User: The target is a Clostridium pyrimidine (deoxy)nucleoside triphosphate pyrophosphohydrolase, possibly just one domain.

Target sequence: MEEKDIVFKTNQSCFIYRVAAIIIKDNRLLMAKHEDYPCYYTVGGKVRINETSEEAVVREAYEETGIEFEIDRLSFIQERFFEIAGEHHHEIVFYFLMKENTNIDLHCRNFTDQGSKESLHWLPIESLNKTYIIPEFFKTKLLGSIVGIEHIVTKE

Starting minibinder: DEEEERKEVAEKIIKMKEYLKELEKRKKEAKKNGEDTDADDREILRVQLEIFRLMKEIRKLDRRMRNN

Expert: Every structure and binding effect here is a computational judgment from a model of the interface, not a measurement.

User: What does Y19R/R64W do? Binder Y19, in helix 1, packs against target I84 and A85. Binder R64, in helix 2, pairs with target E2 near target R48.

Expert: This variant is predicted to bind much worse than the start, with no reliable placement on the target. Losing either the aromatic packing or the salt bridge could be responsible.

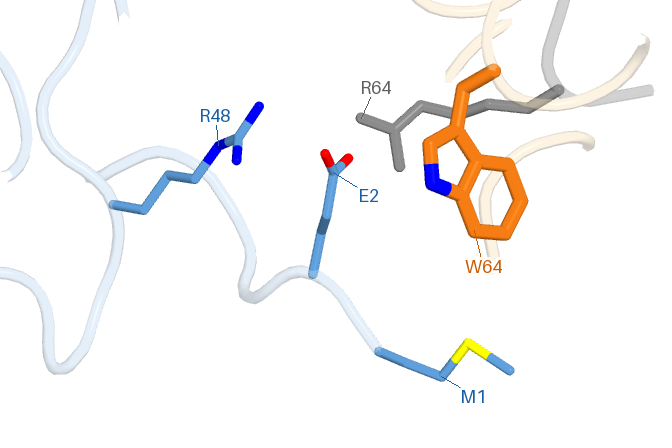
R64W near target M1, E2 and R48, with the old side chain gray, the new one orange and target residues blue. These views use one predicted model apiece and draw its polar contacts as dashes; the text counts only contacts that most of the models share.

User: And R46V? This helix 2 arginine touches target F82 and forms a salt bridge with target E156.

Expert: Predicted binding is essentially unchanged, so the starting design stays. Valine packs against target F82 and I84, which may offset the lost charge pair.

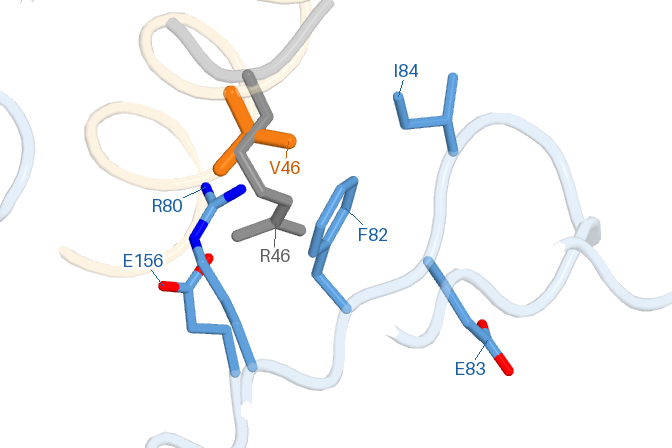
R46V with target R80, F82, E83, I84 and E156.

User: What about L45R/R53H, both in helix 2? The leucine touches target P38 and C39, while the arginine lies against target R18 and near target R80.

Expert: The pair is predicted to improve binding and becomes the best design so far. Binder R45 packs against target Y132, and binder H53 hydrogen-bonds to target R18. Binder R46 and K56 also gain hydrogen bonds to the target backbone. Relief of repulsion between arginines plausibly helps, though neither substitution can be credited alone.

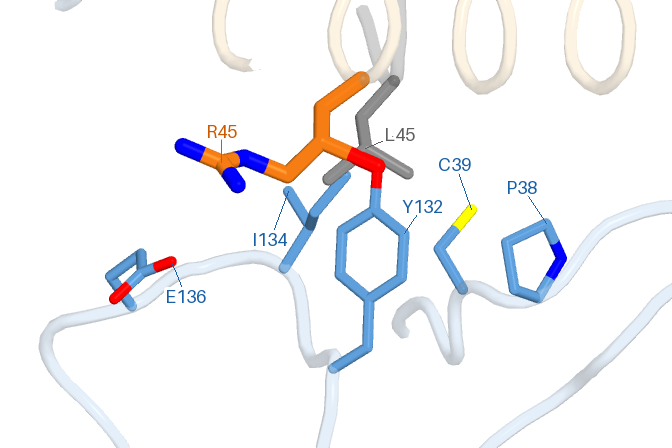
L45R with target P38, C39, Y132, I134 and E136.

User: From there, what about E57Q/R66S? In helix 2, the glutamate pairs with target K46 near target D5, and the arginine pairs with target D113.

Expert: It is computed to be strongly unfavorable, leaving no dependable bound structure. Both substitutions remove a charge that formed a salt bridge, and either loss might explain it.

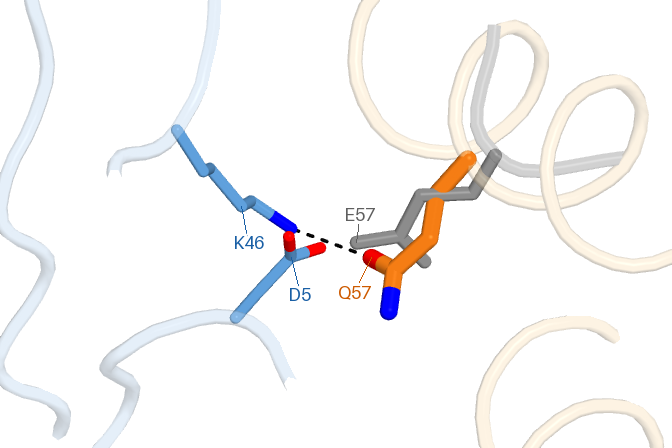
E57Q with target D5 and K46.

User: How does E57D fare, at that same glutamate beside target K46 and D5?

Expert: It is predicted to bind better, and joins L45R/R53H in the best design so far. Aspartate keeps the salt bridge to target K46 and remains near target D5. The shorter acid may fit better, but the unchanged contacts do not explain the gain.

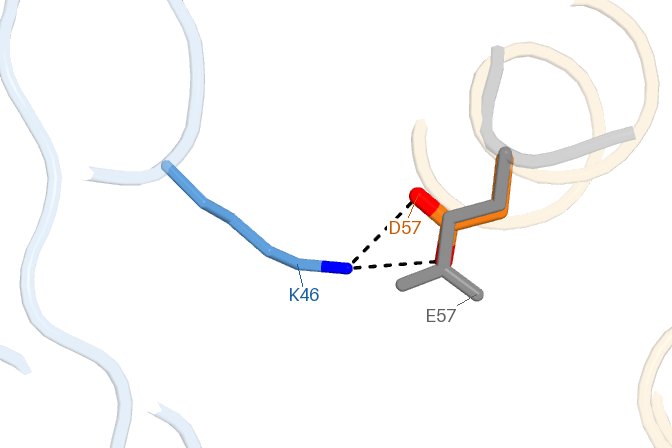
E57D with target K46.

User: What happens with K56Y? This helix 2 lysine hydrogen-bonds to the backbone of target G44 and pairs with target E60 and E64.

Expert: Predicted binding falls sharply, and the binder has no convincing position. This acidic spot probably needs a positive charge, which tyrosine lacks.

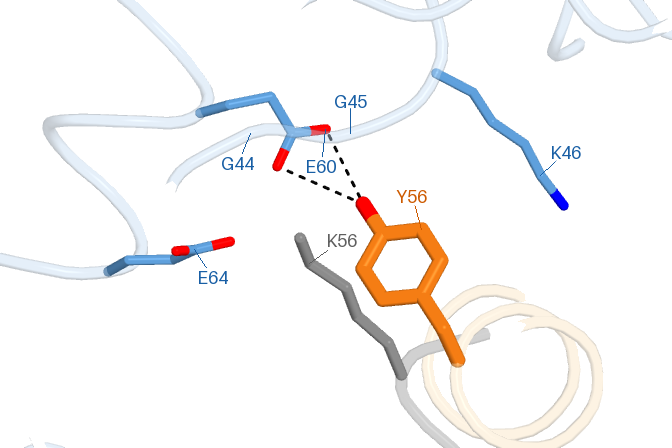
K56Y with target G44, G45, K46, E60 and E64.

User: And M55K, where the helix 2 methionine rests against target H34?

Expert: The substitution is predicted to impair binding severely, and no trustworthy complex emerges. A charged tip may be poorly accommodated where methionine offers nonpolar packing.

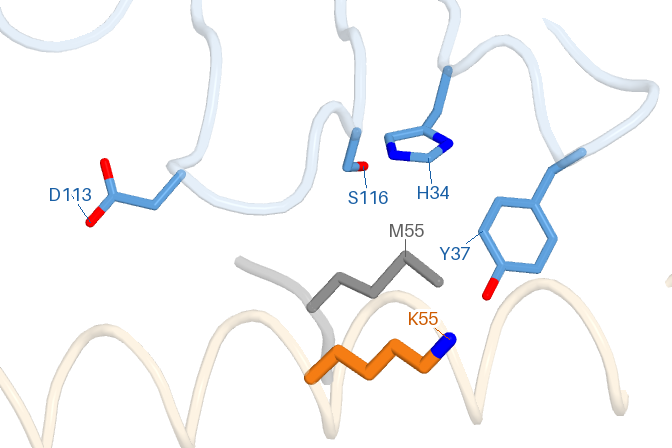
M55K with target H34, Y37, D113 and S116.

User: What about H53E? The binder's histidine packs against target R18 and hydrogen-bonds to it.

Expert: The variant is predicted to bind far worse. Glutamate forms a salt bridge with target R18, while binder K60 loses its own with target E63. The new pair looks attractive, so the contacts explain this poorly. Perhaps a neutral polar group suits the site better than either charge.

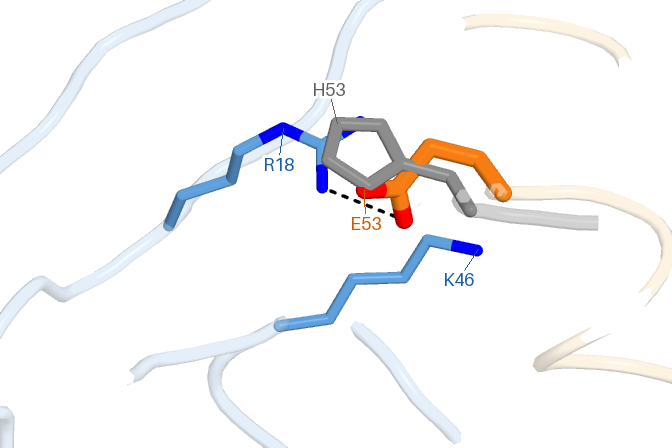
H53E with target R18 and K46.

User: How about K56A, at the lysine that reaches target G44, E60 and E64?

Expert: It is computed to be very unfavorable, with no reliable docking. Since a small residue fares as poorly as tyrosine, the missing amino group is a likelier cause than crowding.

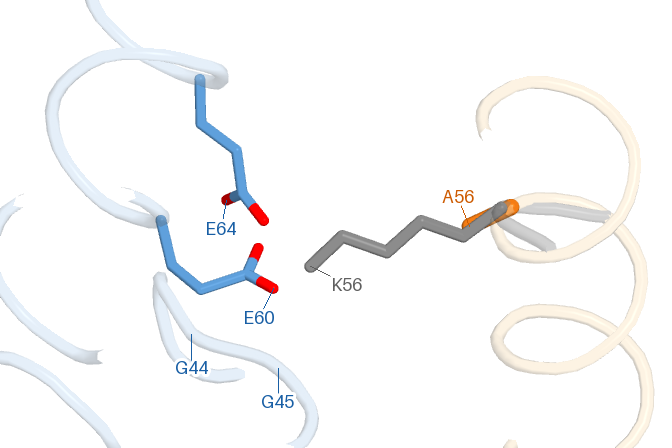
K56A with target G44, G45, E60 and E64.

User: What does E50V do? This helix 2 glutamate lies against target I84.

Expert: It is predicted to bind worse. Valine touches target F82 and I84, and neighboring contacts shift, with binder Q48 leaving target P38. Valine's weaker helix preference may contribute, but the contacts give no clear cause.

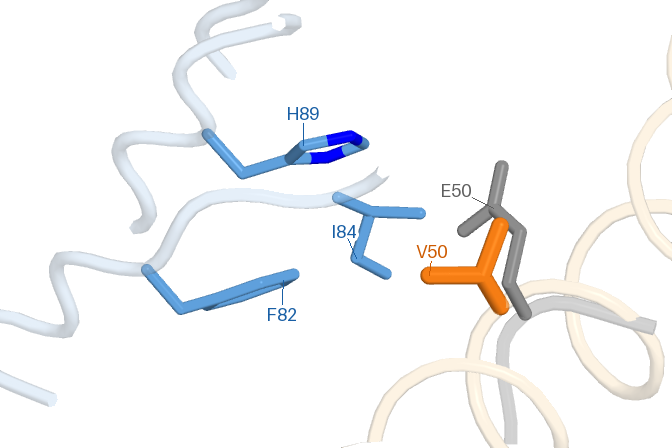
E50V with target F82, I84 and H89.

User: And L49I? The helix 2 leucine packs against target Y41 and I134.

Expert: This is predicted to impair binding. Isoleucine keeps target I134 but loses target Y41, suggesting that leucine's branch, farther from the backbone, spans the patch better.

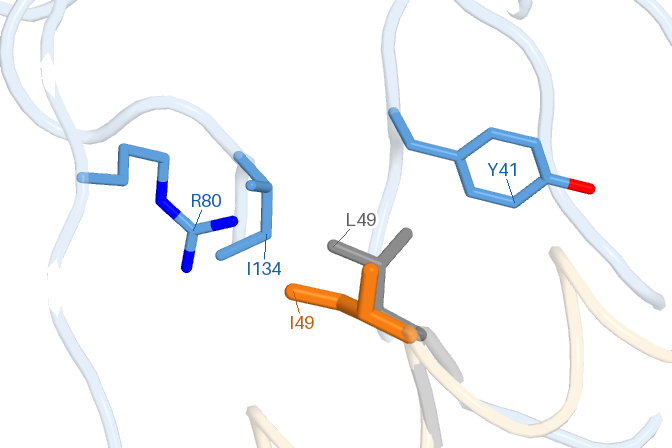
L49I with target Y41, R80 and I134.

User: What about F52W? In the best design so far, this helix 2 phenylalanine touches target Y41 and E118.

Expert: Much worse binding is predicted. Tryptophan adds packing against target H34 and hydrogen bonds to target Y41 and E118, but binder R59 loses its salt bridge with target E118. The larger ring may be too bulky despite its extra contacts.

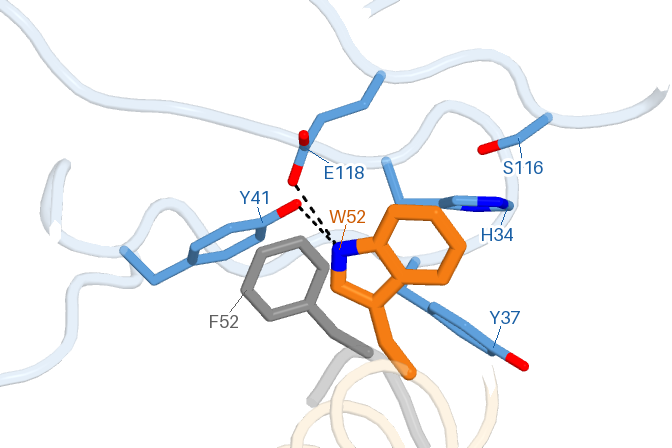
F52W with target H34, Y37, Y41, S116 and E118.

User: How does E50W fare, replacing the glutamate beside target I84?

Expert: It is computed to be highly unfavorable. Tryptophan reaches target I16, I84 and H89, but binder M16 loses target I84, and binder R45 and K60 lose salt bridges with target E136 and E63. Bulk may displace the binder, and together with the valine result this suggests a polar residue suits the position.

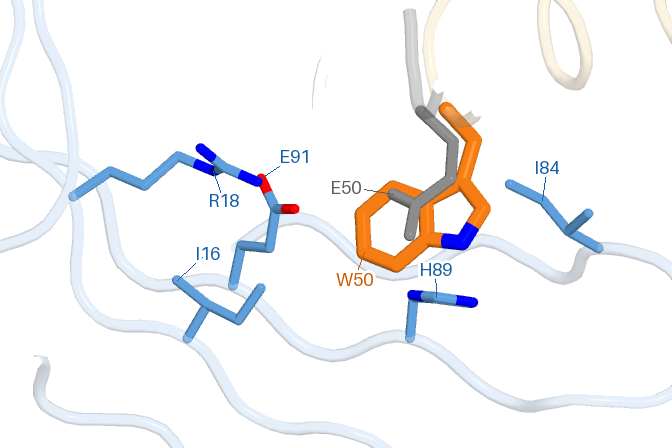
E50W with target I16, R18, I84, H89 and E91.

User: What about D41N/R59Y in helix 2? The aspartate has no persistent target contact, and the arginine pairs with target E118.

Expert: Together they are predicted to impair binding greatly. Binder N41 still makes no lasting contact, while binder Y59 packs against target D113 and hydrogen-bonds to its backbone. Binder R46 and K56 lose their hydrogen bonds to the target backbone. Those losses and the missing salt bridge may matter, though the substitutions cannot be separated.

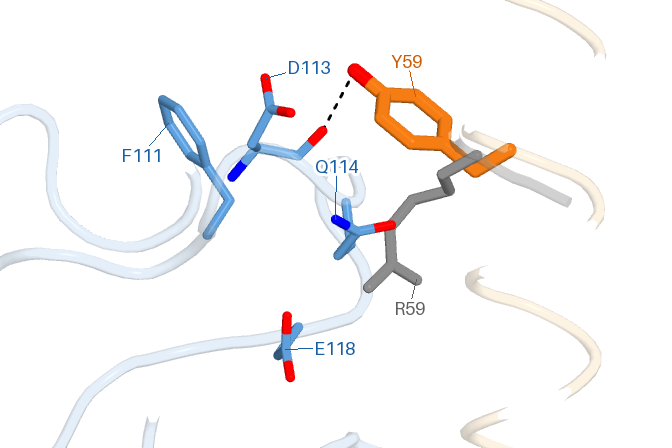
R59Y with target F111, D113, Q114 and E118.

User: And R64H? The binder's arginine now only grazes target E2.

Expert: Predicted binding stays about level, and the substitution is not kept. Histidine makes no stable contact, so this position probably contributes little.

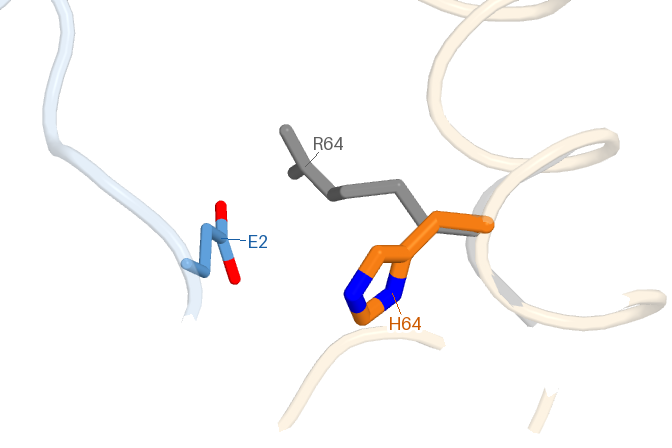
R64H with target E2.

User: What does F52I do, at the phenylalanine touching target Y41 and E118?

Expert: It is predicted to improve binding and is carried into the best design so far. Isoleucine packs against target H34, Y37 and Y41. Given the tryptophan result, a compact aliphatic group seems to fit among these rings better than another ring does.

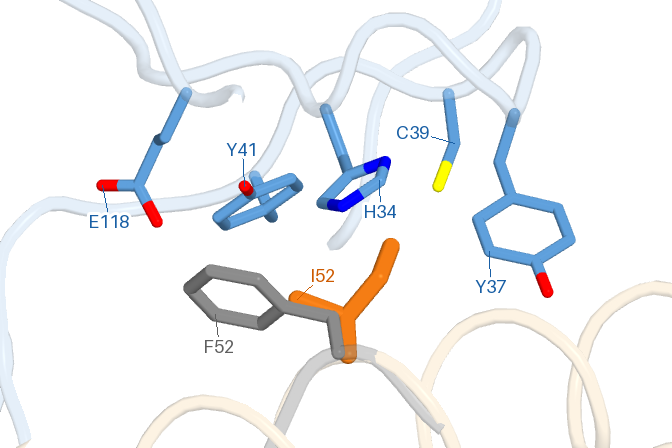
F52I with target H34, Y37, C39, Y41 and E118.

User: What about E43K/R64K in helix 2? The glutamate brushes target E83, I84 and A85, and in this design the arginine pairs with target E2 near target R48.

Expert: The pair is computed to be roughly neutral and is not adopted. Binder K43 has no steady partner and binder K64 only skims target E3, consistent with both positions being peripheral.

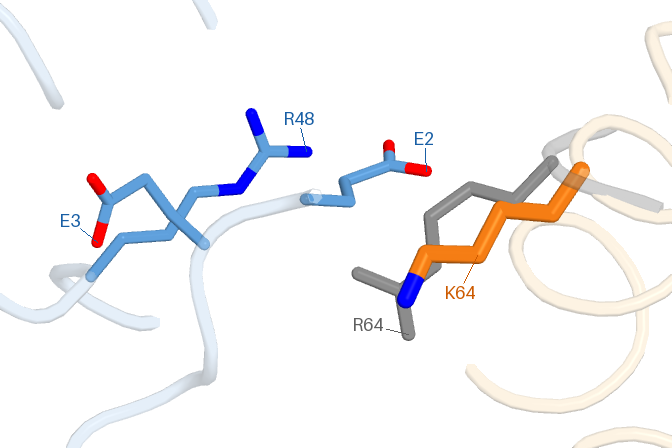
R64K with target E2, E3 and R48.

User: Which design is best overall, and what does this target want?

Expert: The best carries L45R/F52I/R53H/E57D and is predicted to bind far better than the start, with a confidently modelled interface.

Final sequence: DEEEERKEVAEKIIKMKEYLKELEKRKKEAKKNGEDTDADDREIRRVQLEIIHLMKDIRKLDRRMRNN

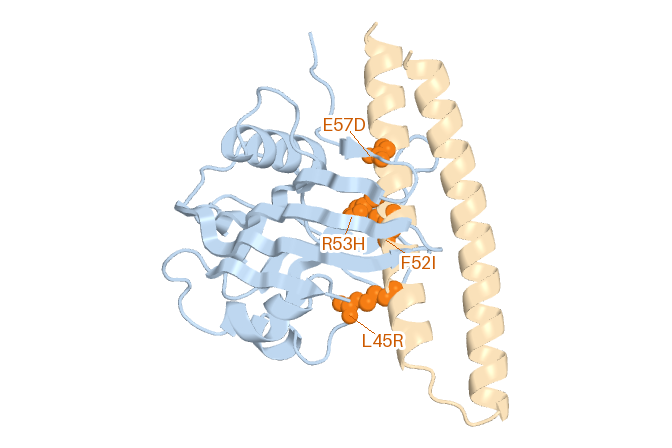
The final complex, with the target pale blue, the binder pale orange and the side chains that differ from the start as orange spheres.

The predictions favor an interface carried mainly by the binder's helix 2. Its nonpolar contacts depend on shape: leucine at binder position 49 against target Y41 and I134, isoleucine at 52 among target H34, Y37 and Y41, and methionine at 55 against target H34.

Around these, they favor lysine at binder position 56 for target G44, E60 and E64, aspartate at 57 for target K46, and histidine at 53 for target R18. Binder R45, reaching target Y132 and E136, and R59, paired with target E118, look worth keeping, though neither was changed alone. Binder positions 43, 46 and 64 appear more tolerant.

The predictions argue against removing the binder's lysine at 56, putting lysine at 55 or a charge at 53, using isoleucine at 49, making 50 hydrophobic, or placing tryptophan at 52. Extra contacts alone do not make a better predicted binder.